# Nanobody interface with copper resistance protein CopC

Target, bacterial CopC: MKLRHRISAAASVALALWVAEPAAAHHSFAPYEPDVQFQLDGVVTKYQWLNPHVYIEMDVTDEHGETKHWLIEGANPGILNRVGWKWNMLAEGDRISVIVSPLRNGEPGALLKALRLEDGRIFSNGGPAGPARIPWDQPKEATP

Starting binder, a 112-residue nanobody: EVQLVESGGGLVQAGGSLRLSCVASGITGFSNVMAWYRQPPGNERDWVATIWGGVLQYADSVKGRFTVSRDNAKNTLYLQMNSLEPEDTATYYCWDPLRIIWGQGTLVTVSS

Here is the predicted structure of the unmutated complex.
């Protein structure tokens, strides 16, 4: 409905970025910083199984109760189906963890590398974005 | 409310060393992931290093010369820069991607 129109506009922007990058197809992720990866833990607010990209929206709440709304871009449905995702796998209220690469501009948007469900099942993004390269659940403070 | 302030930049001869510091203010301190970036004069910001928990990652151009570390008790992130080259000349920034805040930057000039 209304959200699908906004996703179509986002797809148009992605297409423009694709055309502007002559170096290779693997540059389709130009607005993200692929070498920076980290984990987000939060609650799903929306799961959009759409072309050309699947989106997860989630709320991430810090230890002081402040919440930021993140928009997580995944691969297209065809790629995600191949690596085990389902159109109905997530719903509003689900607790999840993701490994992501952030937008370079510092907005709360990111490119998906991996998803972990509350039951511990792990799914990759499957596409040319490349795999998660960090382990899950790293403590903030070093252990002896 | 949370601010990041870099320090330790300056003029150094090629082959020299500098240690940059980034101090986080506020109740929470640093996020579990922090990064260093640099912006050479007239160019875009380039990624330098990331620390996520105990996992360290580096750009190819600085591997073996730069080391990122942090002291959570002092809310301080460090970048130790050794074997500096003129190409390392840039304003260096620390970044908290979870809070979506950047530091103000500290200038490093490496002279021949």
């Amino acid at each position: 409905m209304k959200l699908r129109h906004r996703i179509s506009a986002a797809a148009s922007v992605a297409l423009a970025l694709w055309v502007a990058e002559p170096a290779a197809a693997h540059h389709s992720f130009a607005p993200y910083e692929p070498d920076v990866q980290f984990q987000l833990d939060g609650v799903v607010t929306k799961y959009q199984w759409l072309n050309p990209h699947v989106y997860i929206e989630m709320d991430v709440t810090d230890e002081h109760g402040e919440t930021k709304h993140w928009l997580i871009e995944g691969a297209n449905p065809g790629i995600l189906n191949r690596v085990g995702w389902k159109w109905n796998m997530l719903a509003e209220g689900d607790r999840i963890s993701v490994i992501v690469s952030p937008l370079r501009n510092g907005e709360p948007g990111a490119l998906l590398k991996a998803l972990r469900l509350e039951d511990g099942r792990i799914f990759s993004n499957g596409g040319p974005a490349g795999p998660a390269r960090i382990p899950w659940d790293q403590p903030k403070e070093a252990t002896p | 409310e949370v601010q990041l302030v870099e320090s330790g930049g300056g003029l150094v001869q090629a082959g020299g060393s500098l240690r940059l510091s980034c101090v986080a203010s506020g109740i929470t301190g640093f996020s579990n992931v922090m990064a260093w970036y640099r912006q050479p004069p007239g160019n875009e910001r380039d990624w330098v290093a990331t620390i996520w928990g105990g996992v360290l990652q580096y750009a190819d151009s600085v591997k073996g010369r730069f080391t990122v570390s942090r002291d959570n008790a002092k809310n301080t992130l460090y970048l130790q820069m050794n074997s500096l080259e003129p190409e390392d000349t840039a304003t260096y920034y620390c970044w908290d991607p979870l809070r979506i805040i950047w530091g103000q930057g500290t200038l490093v000039t490496v002279s021949s």

Numbering is sequential along each chain and follows no antibody scheme. All structures and changes in binding were predicted by computation, and none was confirmed by measurement.

The site consisted mostly of strands and loops. Binder Val33, Trp52, Pro97 and Leu98 surrounded target Phe38. CDR1 and CDR2 met the target's C-terminal stretch from Ile134 to Lys140, while CDR3 reached target Lys68, Pro102 and the Gly106 to Pro108 loop. The binder's framework Trp47 covered target Glu33, Asp35 and Val36.

Every edit was made in the binder, and each trial was compared with the baseline, the best design up to that point.

## The CDRs and the target's C-terminal stretch

Trial 1 built Ile27Leu+Gly53Tyr+Ile100His from the starting design, and it was predicted to be a much weaker binder. Binder Ile100 had rested against target Lys68 and Gly106 to Pro108, while the other two positions only grazed the target. The variant could not be placed reliably, so the cause remained open.

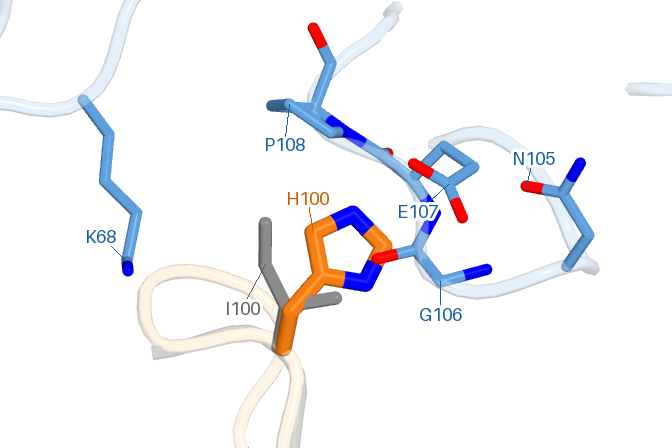
Ile100His laid onto the earlier pose, with the old side chain gray, the new one orange, and target residues including Lys68 and Pro108 blue. Each close-up shows one of several predicted models, with close polar atoms joined by dashes; the text follows the consensus of the predictions, so the two can differ.

With Asn32Gly in trial 2, the binder's modelled hold loosened. Binder Asn32 had hydrogen-bonded to the backbone of target Gln138 and Lys140. No dependable pose emerged, but removing the amide probably cost those bonds, and glycine may also have made the loop more flexible.

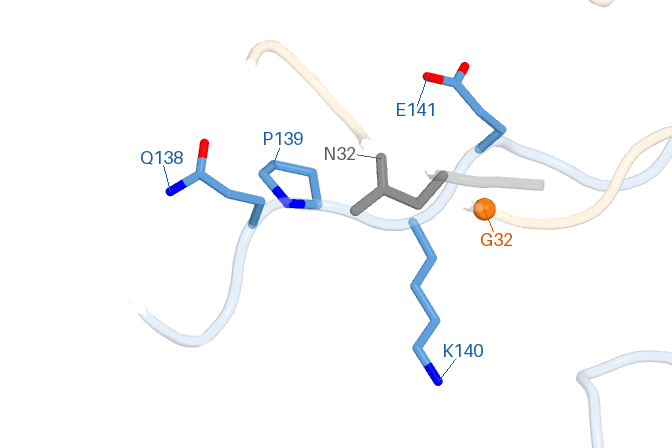
Asn32Gly beside target Gln138 to Glu141.

In trial 3, Val55Phe looked like an improvement in the predictions. Binder Val55 had touched target Pro135 and Gln138, whereas the phenyl ring lay on Ile134 and Pro135, a nonpolar patch that plausibly suited a larger hydrophobic group. Binder Trp52 traded packing on target Pro135 and Trp136 for a hydrogen bond to the Pro135 backbone, and binder Arg99 gained one to target His64. This variant became the baseline.

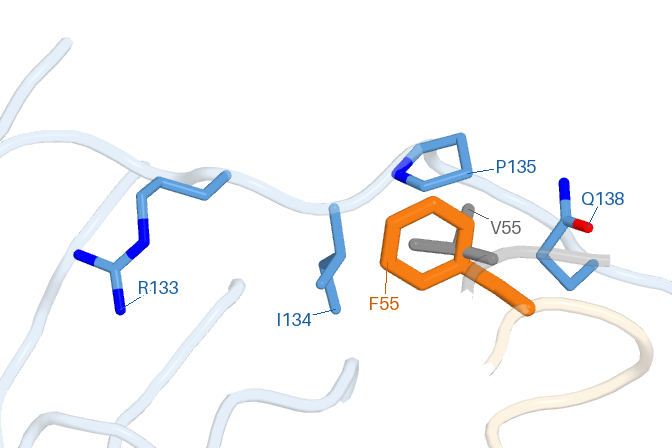
Val55Phe beside target Ile134, Pro135 and Gln138.

Introduced in trial 4, Trp52Phe+Leu98Met+Arg99Gly was a large setback for predicted binding and left the pose uncertain. Phenylalanine lacks the ring NH that binder Trp52 offered the target Pro135 backbone, and glycine could not replace binder Arg99's salt bridge with target Asp62. Either could have mattered, as could changing binder Leu98 against target Phe38.

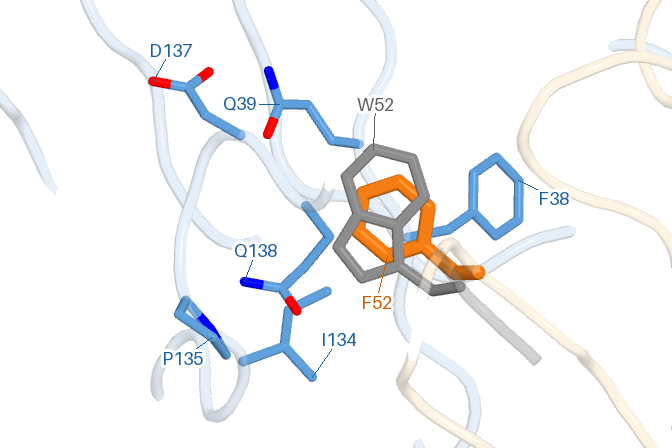
Trp52Phe near target Phe38, Gln39, Ile134 and Pro135.

## CDR contacts from target Asp35 to Pro135

In trial 5, the computed affinity of Ile27Val+Gly54His+Ile100Glu declined sharply, with no trustworthy pose. Binder Ile27 and Gly54 had made little contact, but Ile100 had packed against target Trp70 and Gly106 to Pro108. A carboxylate there may have been repelled by target Glu107, though that edit was not tested alone.

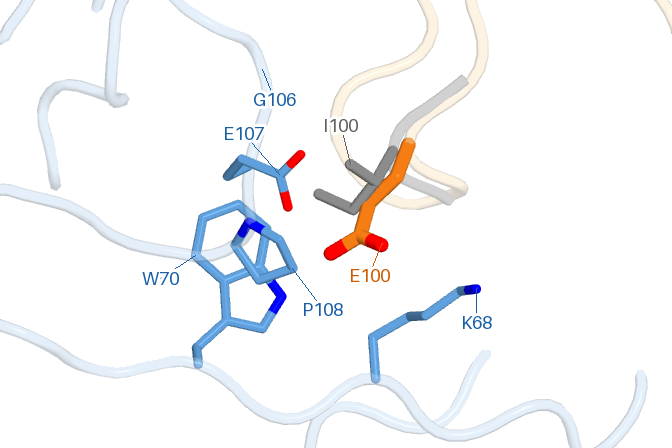
Ile100Glu near target Lys68, Trp70 and Glu107.

Trial 6 built Gln57Trp+Pro97Leu from the baseline, giving a weaker predicted binder. Where binder Gln57 had made little contact, tryptophan covered target Asp35 to Gln37 and bonded to the Asp35 backbone. However, binder position 97 left target Phe38, the pose shifted, and CDR1 lost hydrogen bonds to target Gln138 and Lys140. The new contacts, including those of binder Tyr37 with target Arg104, apparently did not compensate.

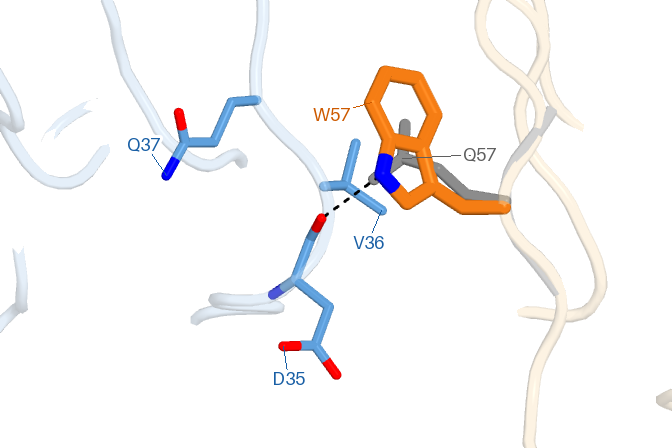
Gln57Trp beside target Asp35, Val36 and Gln37, with the old binder laid onto the new pose.

With Ser31Asp+Thr50Ser+Arg99Asn in trial 7, the predicted hold loosened greatly, and no pose was convincing. Of these binder residues, only Arg99 had been firmly engaged, with target Asp62 and His64. Removing a positive charge while adding a negative one may have suited this acidic loop poorly.

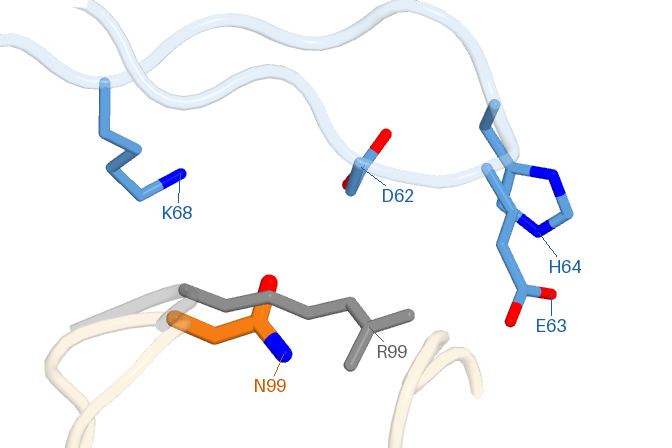
Arg99Asn near target Asp62, Glu63 and His64.

In trial 8, Ser31Asn+Ile100Val looked like a large improvement in modelled binding. Binder Ser31 had no lasting contact, but the longer asparagine hydrogen-bonded to target Asp62, and the neighboring CDR1 backbone gained bonds to target Glu63 and His64. Binder Val100 sat against target Lys68 and Pro108. Binder Trp52 lost its bond to target Pro135 and binder Leu98 left target Phe38, evidently tolerable losses. Both edits were carried forward.

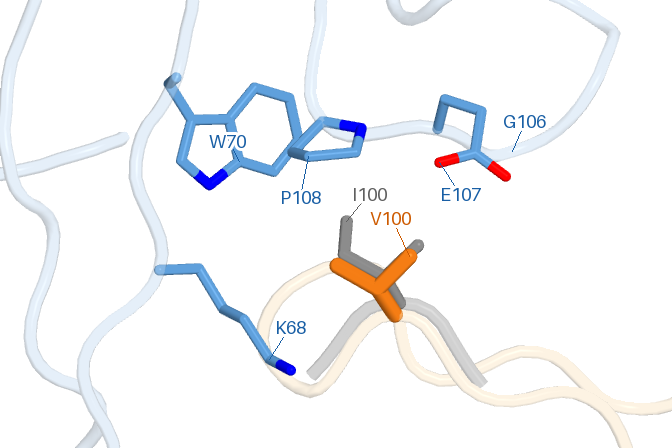
Ile100Val near target Lys68, Trp70 and Pro108.

Introduced in trial 9, Ile27Ala+Phe30Leu+Phe55Trp improved predicted binding and became the baseline. Binder position 27 still had no lasting contact, position 30 kept its backbone bonds, and Trp55 covered the same target Ile134 and Pro135. Binder Thr50 gained packing on target Val36, while binder Asn32 lost a hydrogen bond to target Lys140 and binder Arg99 a salt bridge to target Glu66. These contacts did not clearly explain the gain.

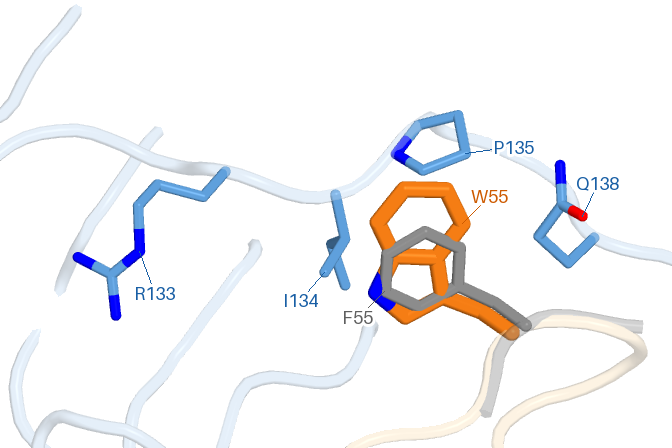
Phe55Trp beside target Arg133, Ile134 and Pro135.

## CDR1 and CDR3 near target Asp62 and Pro108

In trial 10, the computed affinity of Val100Leu fell far below the baseline. Binder Val100 had fitted against target Lys68 and Pro108, and the variant had no reliable pose. Leucine is also hydrophobic but is longer and branches farther from the backbone, suggesting that shape mattered here.

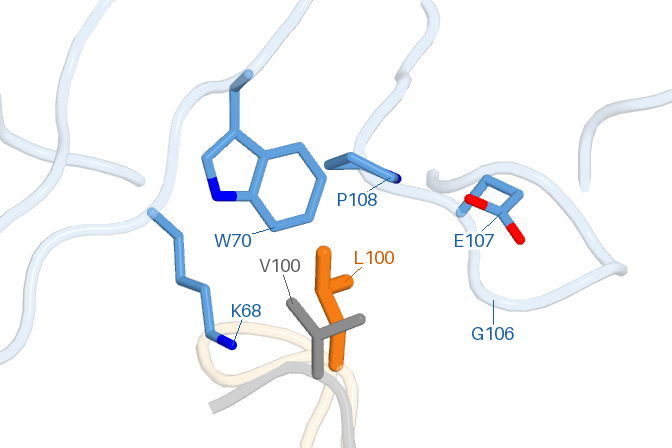
Val100Leu near target Lys68, Trp70 and Pro108.

Trial 11 built Asn31Lys+Gly54Val+Arg99Tyr, which was predicted to be a far weaker binder and could not be positioned with confidence. Binder Asn31 and Arg99 had both engaged target Asp62, so replacing them probably disrupted that anchor. Added bulk at binder Gly54 may also have contributed.

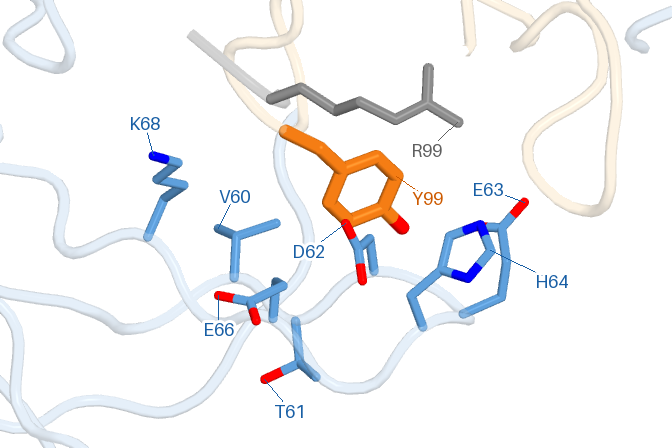
Arg99Tyr near target Asp62, His64 and Glu66.

With Asn32Glu+Trp95Pro in trial 12, the modelled hold loosened severely and the pose was unresolved. Binder Asn32 had linked target Glu63 and Gln138, and binder Trp95 had spanned target Phe38, Pro102 and Gly106. Proline offers much less surface and constrains the backbone, but its effect was not isolated.

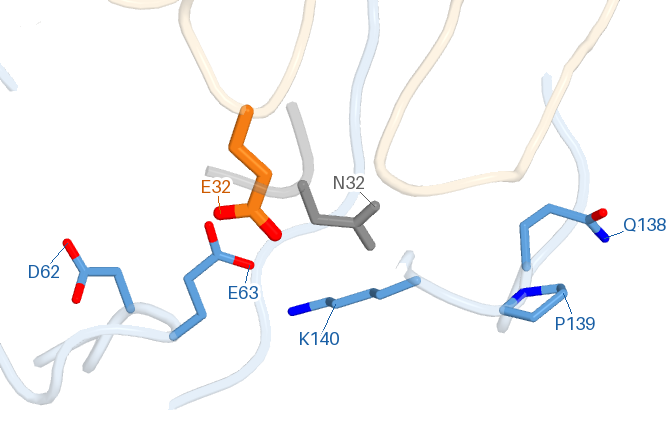
Asn32Glu near target Glu63, Gln138 and Lys140.

In trial 13, Asn31Ser+Thr50Ser+Arg99Ser looked like a long step backward in the predictions. All three serines only brushed the target. The bonds to target Asp62 and the packing of binder position 50 on target Val36 disappeared, along with CDR1 backbone bonds to target Glu63 and His64. Serine was probably too short to hold that loop.

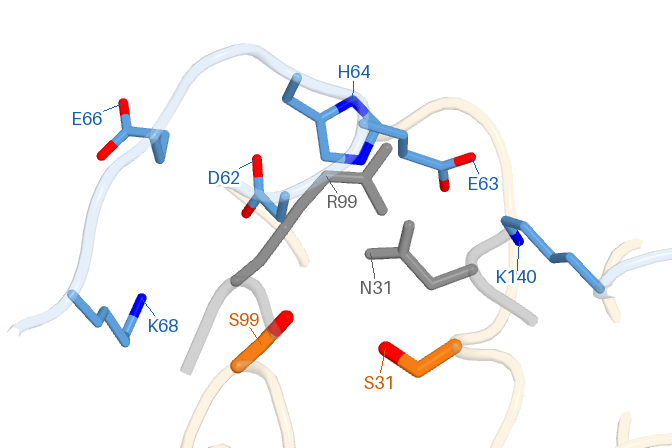
Arg99Ser and Asn31Ser with target Asp62, Glu63, His64 and Lys140.

## Around binder positions 32 and 100

Introduced in trial 14, the reversion Val100Ile was a setback for predicted binding. Isoleucine kept target Lys68 and Pro108 and added Trp70, but binder Asn32 lost its bond to target Glu63 and binder Trp102 came off target Gly106. The extra carbon may have displaced neighboring contacts, which suggested that valine had contributed to the gain in trial 8.

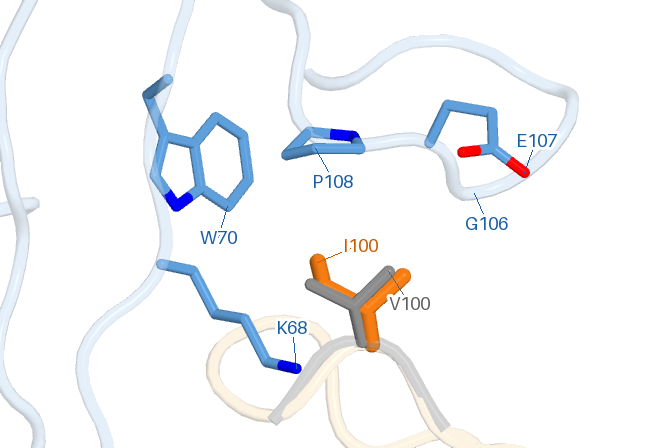
Val100Ile near target Lys68, Trp70, Gly106 and Pro108.

In trial 15, the computed affinity of Asn32Glu alone dropped steeply, without a credible pose. Unlike binder Asn32, glutamate has no side-chain donor for the target Gln138 backbone, and it would bring a negative charge near target Glu63. This edit could have been enough to explain trial 12.

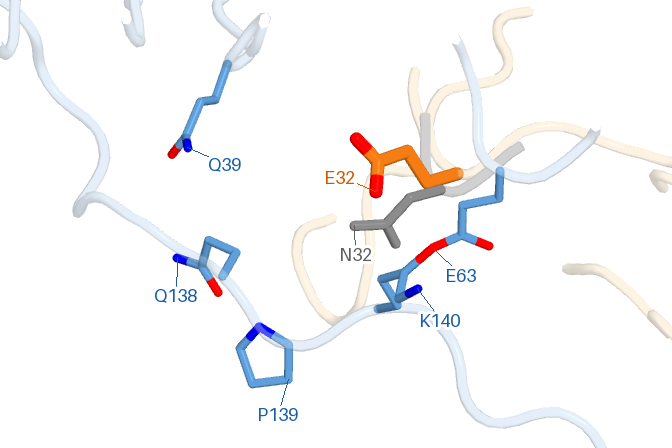
Asn32Glu near target Gln39, Glu63, Gln138 and Lys140.

Trial 16 built Asn31Ser+Asn32Leu+Trp55Val, a much weaker binder by prediction, with no settled pose. It removed the binder amides facing target Asp62 and Gln138, as well as the ring on target Ile134 and Pro135. The three effects could not be separated.

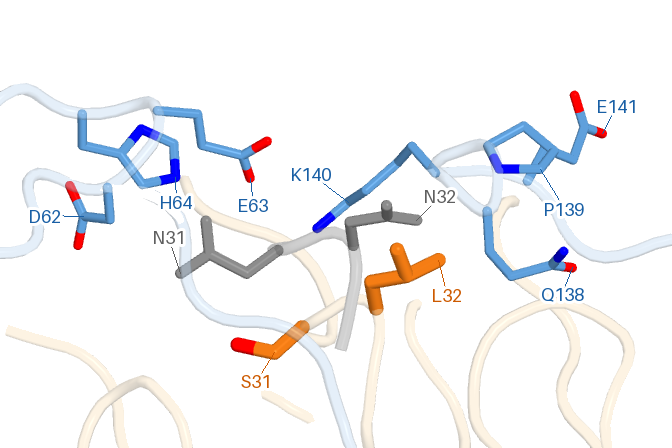
Asn32Leu and Asn31Ser with target Asp62, Glu63, Gln138 and Lys140.

With Gln57Met+Val100Ala in trial 17, the expected hold loosened greatly. Methionine lost binder Gln57's hydrogen bond to the target Gln37 backbone, and alanine touched target Gly106 instead of Lys68 and Pro108. Although new contacts formed elsewhere, CDR1 lost bonds to target Asp62 and His64, which probably mattered more.

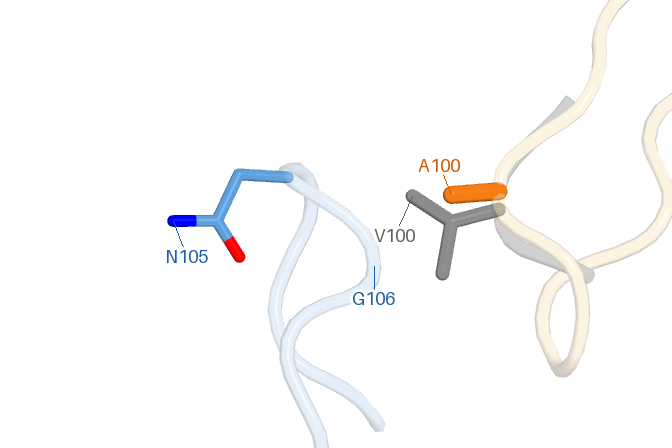
Val100Ala beside target Asn105 and Gly106, with the old binder laid onto the new pose.

In trial 18, Trp95Val+Val100His looked like a major step backward in computed binding, and its placement was uncertain. Valine probably could not span target Phe38, Pro102 and Gly106 as binder Trp95 had. Histidine may also have been too bulky or polar beside target Lys68 and Pro108.

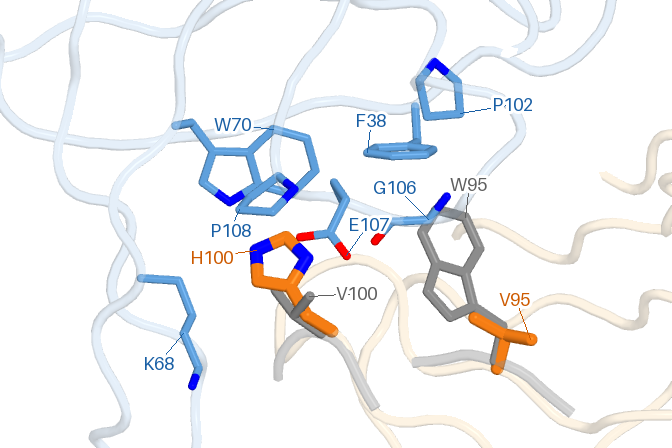
Val100His and Trp95Val laid onto the earlier pose, with target Phe38, Lys68, Pro102 and Pro108.

## The whole interface

The best design came from trial 9 and was predicted to bind far better than the start. It carried Ile27Ala+Phe30Leu+Ser31Asn+Val55Trp+Ile100Val.

Final binder: EVQLVESGGGLVQAGGSLRLSCVASGATGLNNVMAWYRQPPGNERDWVATIWGGWLQYADSVKGRFTVSRDNAKNTLYLQMNSLEPEDTATYYCWDPLRVIWGQGTLVTVSS

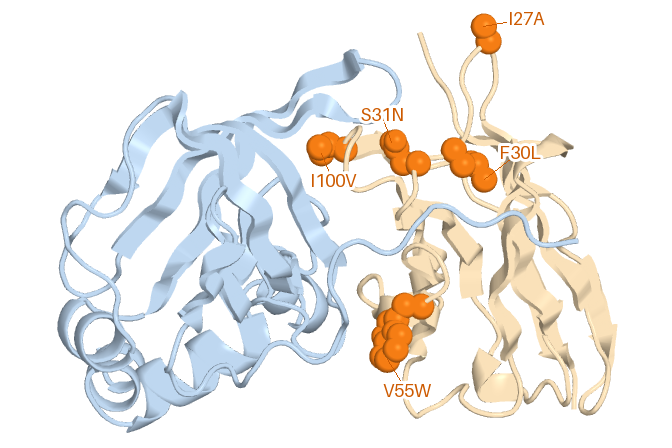
The final complex, with the target pale blue, the binder pale orange and side chains that differ from the start as orange spheres.

The predictions favored polar anchors on the target's Asp62 to His64 loop: an amide at binder position 31, a positive arginine at 99, and hydrogen bonds from the CDR1 backbone. Positions 31 and 99 were only edited in combinations. Single edits supported keeping binder Asn32, whose amide reached the backbone of the target's C-terminal stretch.

On the nonpolar surfaces, they favored an aromatic ring at binder position 55 over target Ile134 and Pro135, and a compact, beta-branched valine at binder position 100 against target Lys68 and Pro108. Binder Trp52 and Trp95 flanked target Phe38, and every combination that replaced either fared much worse.

The predictions argued against glycine or glutamate at binder position 32, larger side chains at 100, and edits that added local contacts while pulling CDR1 away from its hydrogen-bond partners.